# A nanobody against an Actinomycetes HIT domain protein

This site poses a problem of mixed chemistry. Its strands present aliphatic side chains, which favor burial, while the surrounding loops carry histidines, carboxylates and amides, which need water or a hydrogen-bond partner. A binder has to cover the first kind without stranding the second. The target is a HIT domain-containing protein from an Actinomycetes bacterium, possibly just one domain of it. All structures and binding effects here come from computational prediction, not from experiment.

Target sequence: MLAREGEHVAKGDGFVAIRDINPQADVHLLVLPERHVDTFRDVSAFTPDESSRMLAFIADTARQAGLEDYRVIVNAGAGAGQTVFHLHWHILGWTGGDAPGMVGV

Starting nanobody: QVQLQESGGGLVQAGGSLRLSCAASGTISGYYVWGWYRQAPGKQREWVAGILSGGGGSYADFVKGRFTISRDNAKNTVFLQMNSLKPEDTAVYYCNRIDIARGGEPDPWGKGTQVTVSS

Predicted complex (target, then binder):
Amino acid sequence: MLAREGEHVAKGDGFVAIRDINPQADVHLLVLPERHVDTFRDVSAFTPDESSRMLAFIADTARQAGLEDYRVIVNAGAGAGQTVFHLHWHILGWTGGDAPGMVGV
Amino acid sequence: QVQLQESGGGLVQAGGSLRLSCAASGTISGYYVWGWYRQAPGKQREWVAGILSGGGGSYADFVKGRFTISRDNAKNTVFLQMNSLKPEDTAVYYCNRIDIARGGEPDPWGKGTQVTVSS
Repeated sequence: MLAREGEHVAKGDGFVAIRDINPQADVHLLVLPERHVDTFRDVSAFTPDESSRMLAFIADTARQAGLEDYRVIVNAGAGAGQTVFHLHWHILGWTGGDAPGMVGV
Repeated sequence: QVQLQESGGGLVQAGGSLRLSCAASGTISGYYVWGWYRQAPGKQREWVAGILSGGGGSYADFVKGRFTISRDNAKNTVFLQMNSLKPEDTAVYYCNRIDIARGGEPDPWGKGTQVTVSS
């Protein structure tokens, strides 16, 4: 029941992708590891294989969502706007025109 | 608005087991990042285990193999099964919940539940 609104758009290899409910782009997806890492500063806790799989999952998620051009954003720390301290990546796509210069994620 | 209520703590001998529960009041229509944390006197609160609404559990190294996190999404509740308890596990245990899909603030901390492991 809870997953229905945030239904996975992709899941595999220890990662999930969901839709942001307050989108800041025409397509706004969140990618997060199931494994708990607080911030991007802590990615050294991943093995090289885990890091490679994370980047590939992000790219594959964007491709499966039909995005040719997109922006990938990670906020590291509260001072940079991170409010949820579980590592997550924003994938932002604009289907009706060029991306804006800034987005508030 | 949302209140978190931890329960299931108590006094147990080393080697024993306890099962903690954390129930959140209010809406259950989000995609949540849940965590269990603990705080011993004079120490900082530390992450113990976590689980996503649609994912599996993740654990701190110091509890791996002994603790199991699980969830009941329909009841907006998470559990922490604690086995092979050690005196070092003595602490107040807190849960935390954040709706990552909406990007909001974390739910307020609850009062916690005391776990005391005697040798």

Numbering is sequential along each chain and follows no antibody scheme. Edits are always to the nanobody, and each mutant is compared with the parent, the best design so far.

## L52H and G104Y

The mutant carrying L52H and G104Y is a much poorer predicted binder. In the parent, L52 of CDR2 rests against target E34, and G104 of CDR3 grazes target T83. With rings at both positions, no reliable binding mode emerges, and either edit could be responsible.

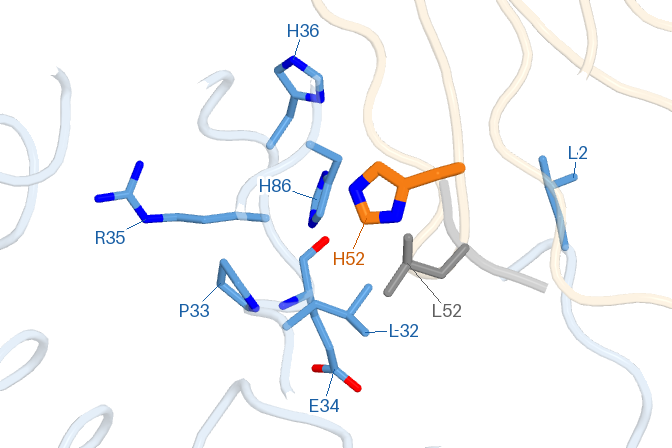
L52H near target L32, E34 and H86, with the old side chain gray, the new one orange and target residues blue. These views use one predicted model apiece and draw its polar contacts as dashes; some don't hold up in repeat predictions, and the text doesn't count them.

## G30N

Predicted affinity falls sharply with G30N. This CDR1 glycine only brushes target L2, yet the mutant cannot be placed with confidence. The loop may need glycine's small size or backbone freedom.

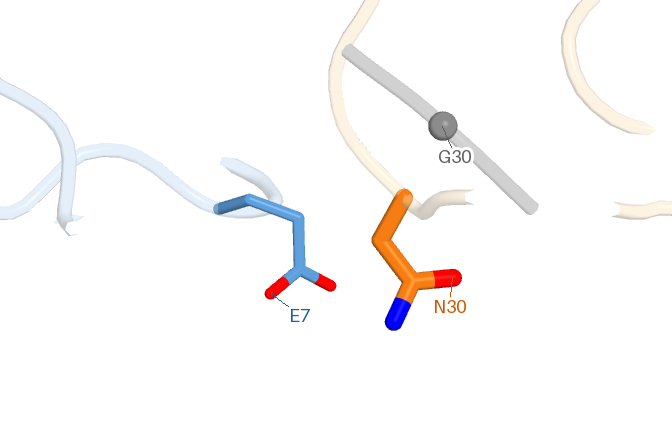
G30N beside target E7.

## G30V and I100E

Together, G30V and I100E are predicted to destabilize the complex severely. G30 loses little obvious contact, but I100 of CDR3 lies against target L32, V84 and H88, where a carboxylate would probably be costly to bury. The mutant has no dependable pose, and the two effects cannot be separated.

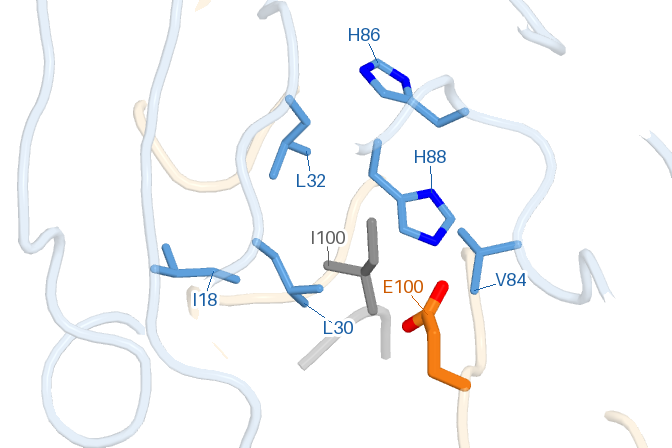
I100E laid onto the parent's pose, among target L32, V84 and H88.

## A101W and G104T

A101W with G104T is expected to reduce affinity. In CDR3, A101 makes a backbone-to-backbone hydrogen bond with target I21. The tryptophan instead leans on target I18 and I21 and bonds to the backbone of R19, while the threonine still just reaches target T83. The nanobody shifts, however: its S58 loses a hydrogen bond to the target H36 backbone, and its I98 and I100 leave target V84. The new contacts apparently do not repay those losses.

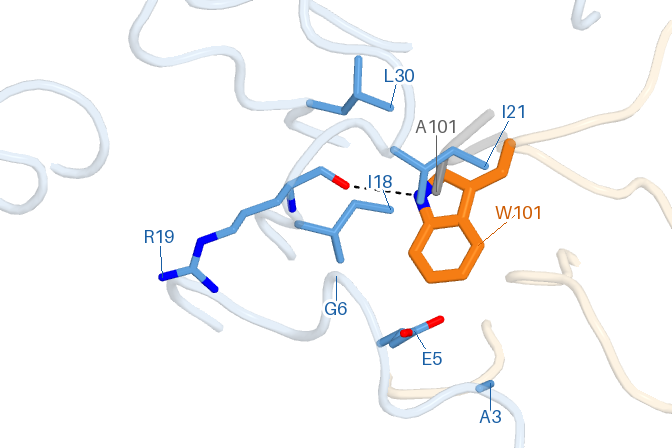
A101W with target I18, R19 and I21.

## S53Q

S53Q, in CDR2, is predicted to weaken binding. A faint contact with target L2 becomes an equally faint one with target H8, and nanobody L52 gains contact with target H86. These changes do not explain the decline.

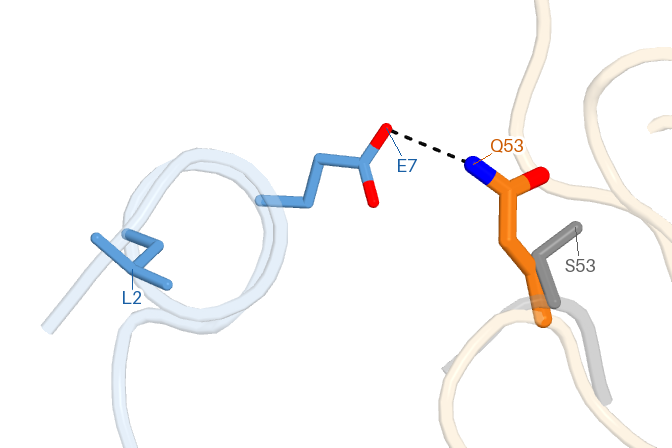
S53Q near target L2 and E7.

## I100V and G103P

Combining I100V and G103P gives a far poorer predicted binder. Valine shortens the side chain that meets target L32, V84 and H88, while proline constrains a CDR3 position with no consistent target contact. Either lost packing or an altered loop could account for the mutant's uncertain placement.

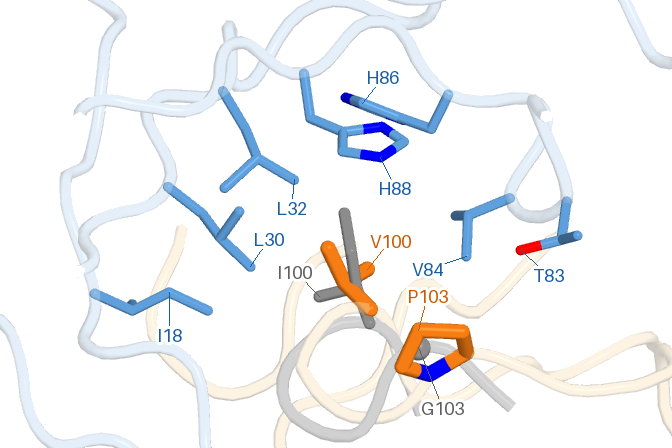
I100V and G103P with target L32, T83, V84 and H88.

## V33Q

With V33Q, predicted affinity drops steeply. Like the valine, this CDR1 glutamine sits against target H86, and it adds a hydrogen bond to target H36. Nanobody L52 also reaches H86, but I100 loses target H88. The extra bond may be poor compensation for burying an amide and disturbing the CDR3 packing.

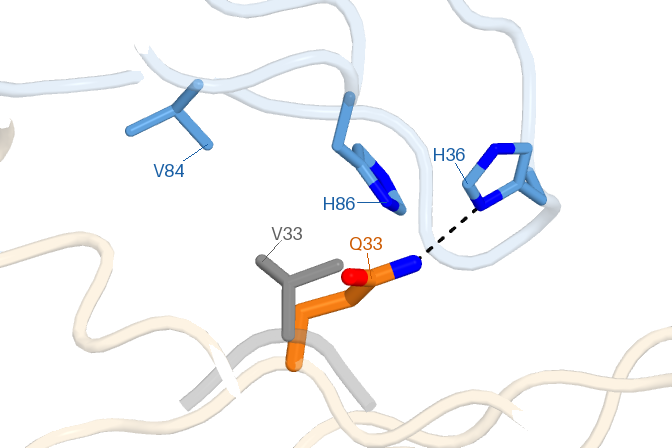
V33Q among target H36, V84 and H86.

## Y31I

Y31I is predicted to weaken binding greatly. The CDR1 tyrosine lies against target H8 and I18 and hydrogen-bonds to H8. Isoleucine offers neither the ring nor the hydroxyl, which plausibly explains why no convincing pose remains.

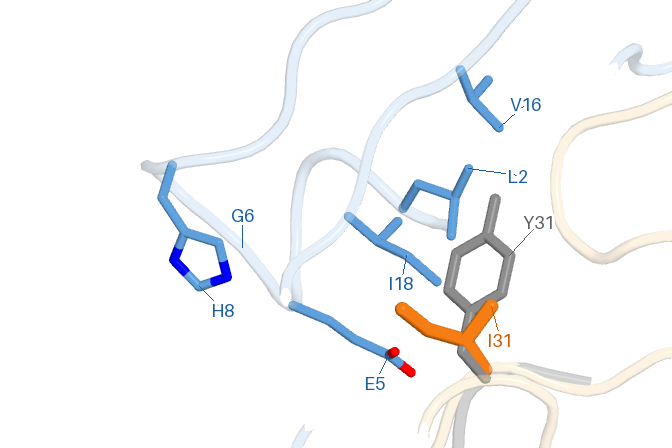
Y31I facing target H8, V16 and I18.

## G104N and E105G

G104N and E105G leave predicted affinity essentially unchanged. The asparagine skims target T83 and V84, where glycine skimmed only T83, and neither residue at nanobody position 105 holds a lasting contact. This edge of CDR3 seems to tolerate the pair, but the parent is retained.

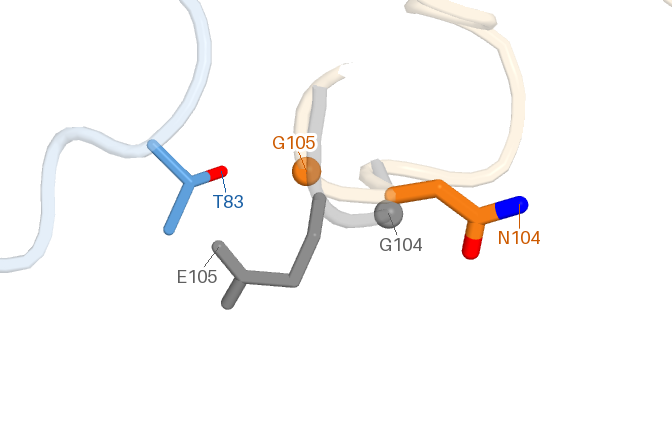
G104N and E105G near target T83.

## I98G

I98G is expected to enhance affinity. Removing this CDR3 side chain gives up most of its contact with target V84. In exchange, nanobody V33 settles against V84, Y31 reaches target R4, and the backbone of nanobody G104 bonds to target T83. The isoleucine may have kept the neighboring loops from seating closely. This mutant becomes the parent.

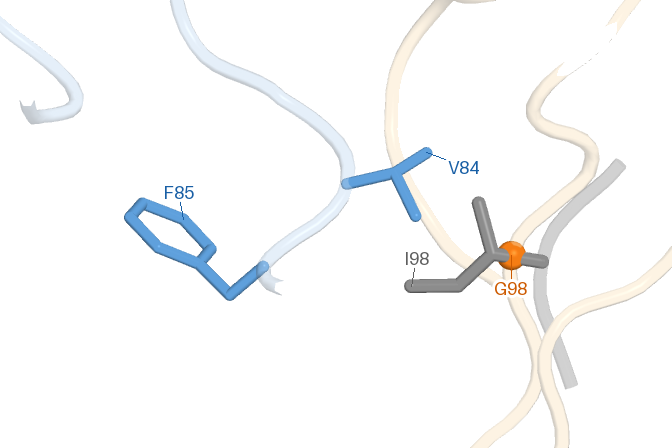
I98G beside target V84 and F85.

## Y31P and V33P

The Y31P and V33P mutant is predicted to destabilize the complex badly. Y31 now contacts target R4, H8 and I18, keeping its hydrogen bond, and V33 contacts target V84 and H86. The prolines replace both side chains and remove backbone donors, probably distorting CDR1. No credible arrangement of the complex results.

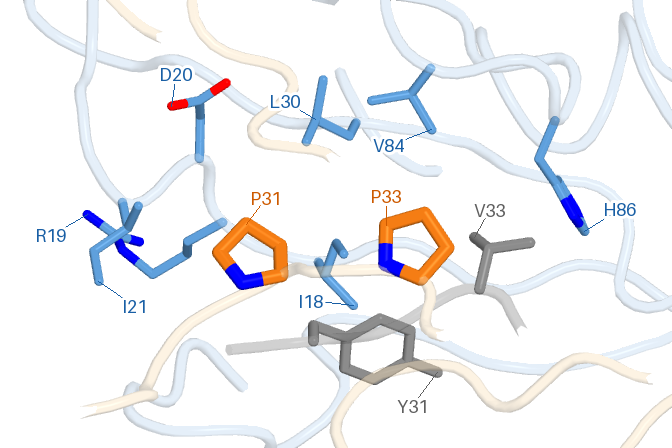
Y31P and V33P with target I18, V84 and H86.

## L52H and A101Y

Predicted affinity plunges when L52H is paired with A101Y. In this parent, L52 meets target L32 and E34, while A101 touches target I21 and shares a backbone hydrogen bond with it. The mutant's position is unresolved. Both mutants containing L52H fare badly, but neither isolates it.

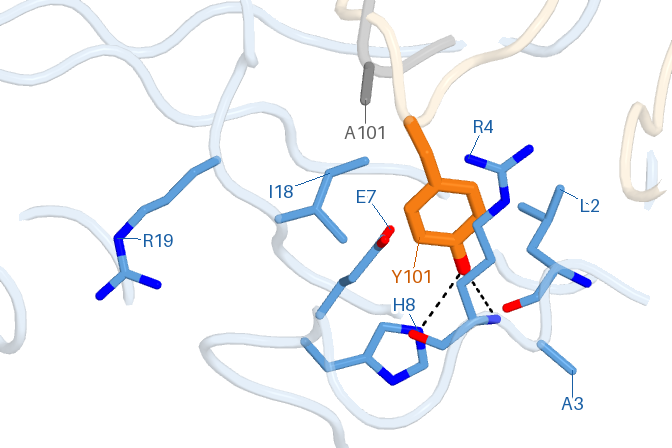
A101Y near target H8, I18 and R19.

## G54A and D99Q

G54A with D99Q is predicted to strengthen binding. In CDR2, glycine's backbone bond to target K11 gives way to light alanine contacts with target G6 and H8. In CDR3, the glutamine brushes target I21 as well as the V84 that aspartate grazed. Nanobody Y31 gains target G6, and R102 gains a backbone bond to target D20 and contact with Q24. Meanwhile, nanobody G30 and Y31 release target R4, and V33 loosens from target V84.

Removing a charge near aliphatic residues could help, but neither edit can be credited alone. Both join I98G in the new parent.

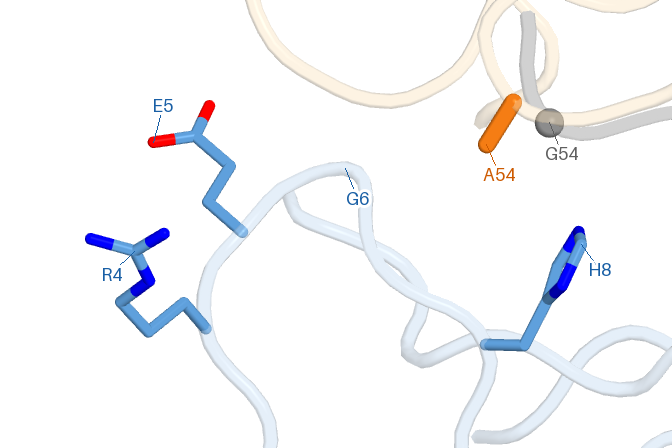
G54A near target R4, G6 and H8.

## S29D and I100F

S29D and I100F make a much poorer predicted binder. In CDR1, serine grazes target E5 and I21, and aspartate grazes only I21. The phenylalanine spreads across target I18, L32, V84, H86 and H88, where the parent's isoleucine rests mainly on H88. Yet nanobody Y31 loses both its packing and its hydrogen bond with target H8. The ring may displace CDR1, or the new charge may be repelled by target E5.

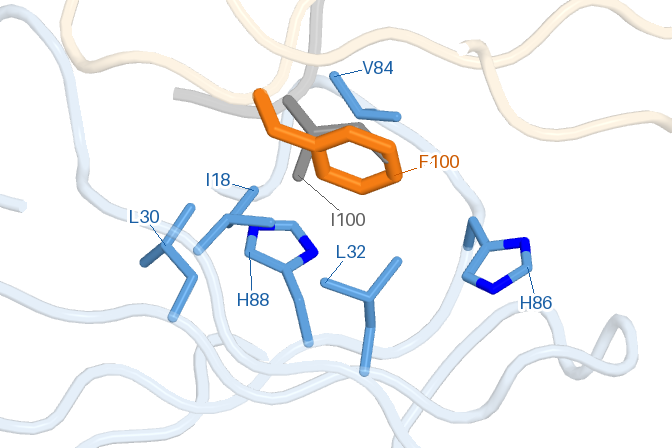
I100F among target I18, L32, V84, H86 and H88.

## Y31M

Y31M is expected to reduce affinity substantially. Methionine keeps target I18 but loses tyrosine's contacts with target G6 and H8, including the hydrogen bond. Nanobody L52 and I100 both gain target H86, evidently without making up the difference. Hydrophobicity alone appears insufficient here.

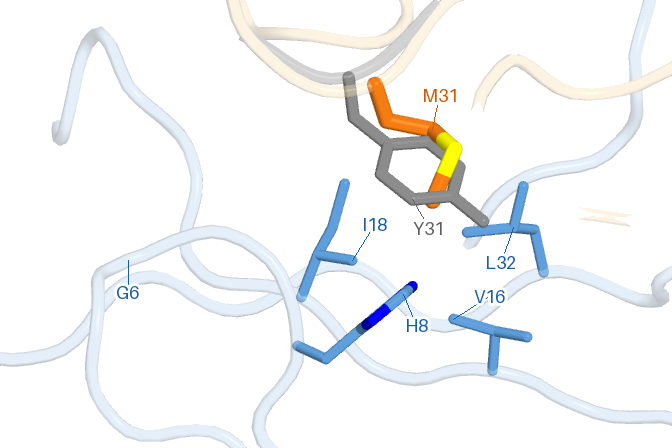
Y31M with target G6, H8 and I18.

## Y31I and E105N

Y31I combined with E105N again sends predicted affinity far down. Isoleucine retains only target I18, and nanobody L52 and I100 pick up target H86, just as with methionine. Position 105 of the nanobody skims target T83 and V84 before and after. Since Y31I was damaging alone in an earlier parent, losing tyrosine is the likelier cause.

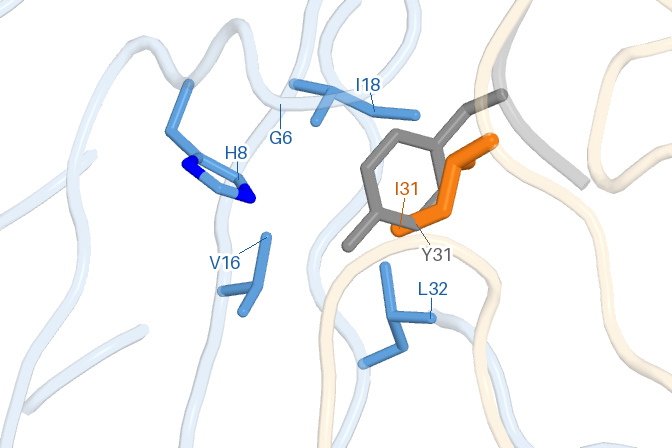
Y31I with target G6, H8 and I18.

## S58Y

S58Y is predicted to destabilize the complex. The CDR2 serine rests against target R35, and tyrosine keeps that contact while adding target E34. The contacts offer no clear explanation, though covering charged residues with a ring may carry a desolvation cost.

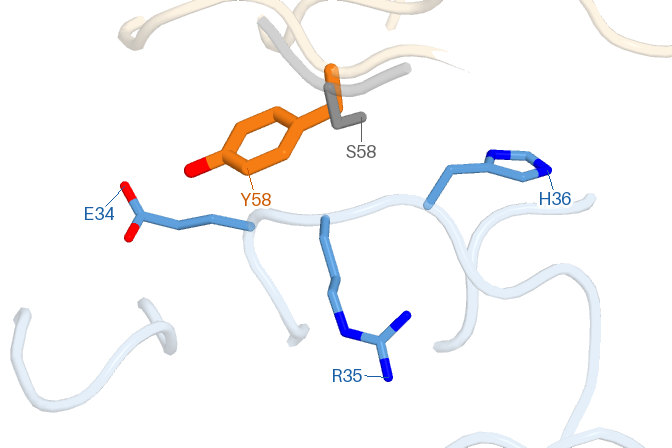
S58Y beside target E34, R35 and H36.

## L52Y

The L52Y mutant is a far poorer predicted binder. Leucine fits against target L32 and E34, whereas the larger tyrosine makes only glancing contact with them. A flat, partly polar ring seems ill suited to this space, which would also fit the histidine mutants.

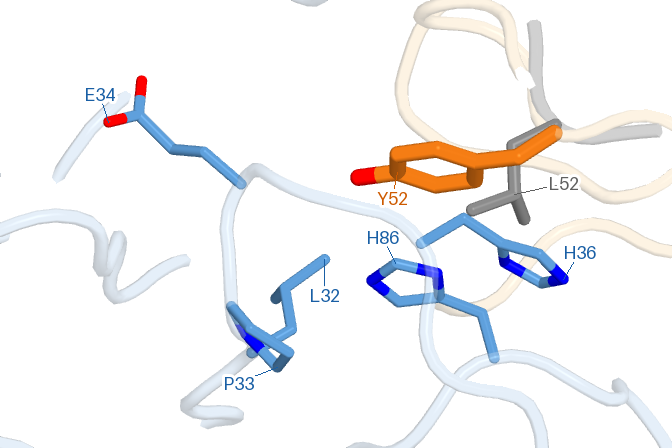
L52Y near target L32, E34 and H86, with the parent laid onto the mutant's pose.

## V33Y and R102N

Predicted affinity falls with V33Y and R102N. Tyrosine presses against target V84, where valine only brushed V84 and H86, and nanobody I100 trades target H88 for I18 and V84. Asparagine preserves arginine's backbone bonds to target D20 and N22, its bond to the target G104 backbone and its contact with target V105. It no longer reaches target Q24 or H28. The shorter reach or the repacking could be at fault.

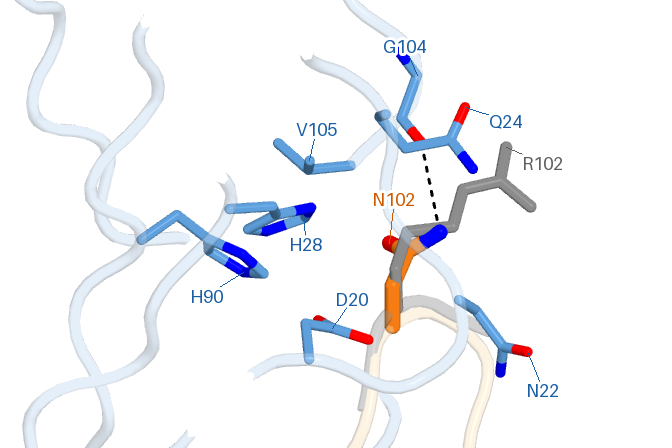
R102N among target D20, N22, Q24, H28, G104 and V105.

## The resulting design

The best design carries G54A, I98G and D99Q. It is a better predicted binder than the starting nanobody, and its interface is modelled with confidence.

Final nanobody: QVQLQESGGGLVQAGGSLRLSCAASGTISGYYVWGWYRQAPGKQREWVAGILSAGGGSYADFVKGRFTISRDNAKNTVFLQMNSLKPEDTAVYYCNRGQIARGGEPDPWGKGTQVTVSS

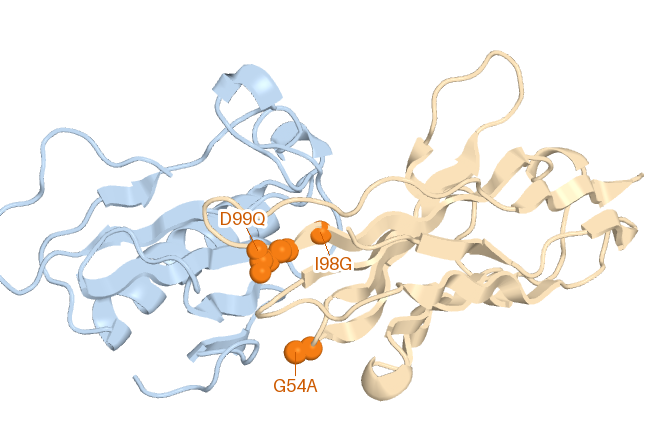
The final complex, with the target pale blue, the nanobody pale orange and the changed side chains as orange spheres.

## What this target wants

The predictions most clearly favor tyrosine at nanobody position 31, covering target G6, H8 and I18 and hydrogen-bonding to H8. They also favor glycine at 30, whose backbone bonds to target E5, leucine at 52 against target L32 and E34, and serine at 58 beside target R35. Framework W47 rests on target H36, though it is never varied.

In CDR3, the favored arrangement puts I100 against target H88 and A101 against target I21. R102 bonds through its backbone to target D20 and N22 and extends to Q24, H28 and V105, while nanobody G104 and P106 engage target T83. These preferences are less certain, because positions 100 to 104 change only in paired edits. Glycine is favored over isoleucine at 98, apparently for the room it leaves, and alanine at 54 with glutamine at 99 is favored as a pair.

The predictions argue against replacing Y31 with a plain hydrophobe, introducing amides at 30, 33 or 53, or placing rings at 52 or 58. Added contacts often accompany weaker predicted binding here, particularly when the nanobody loses its hold on target H8 or H88.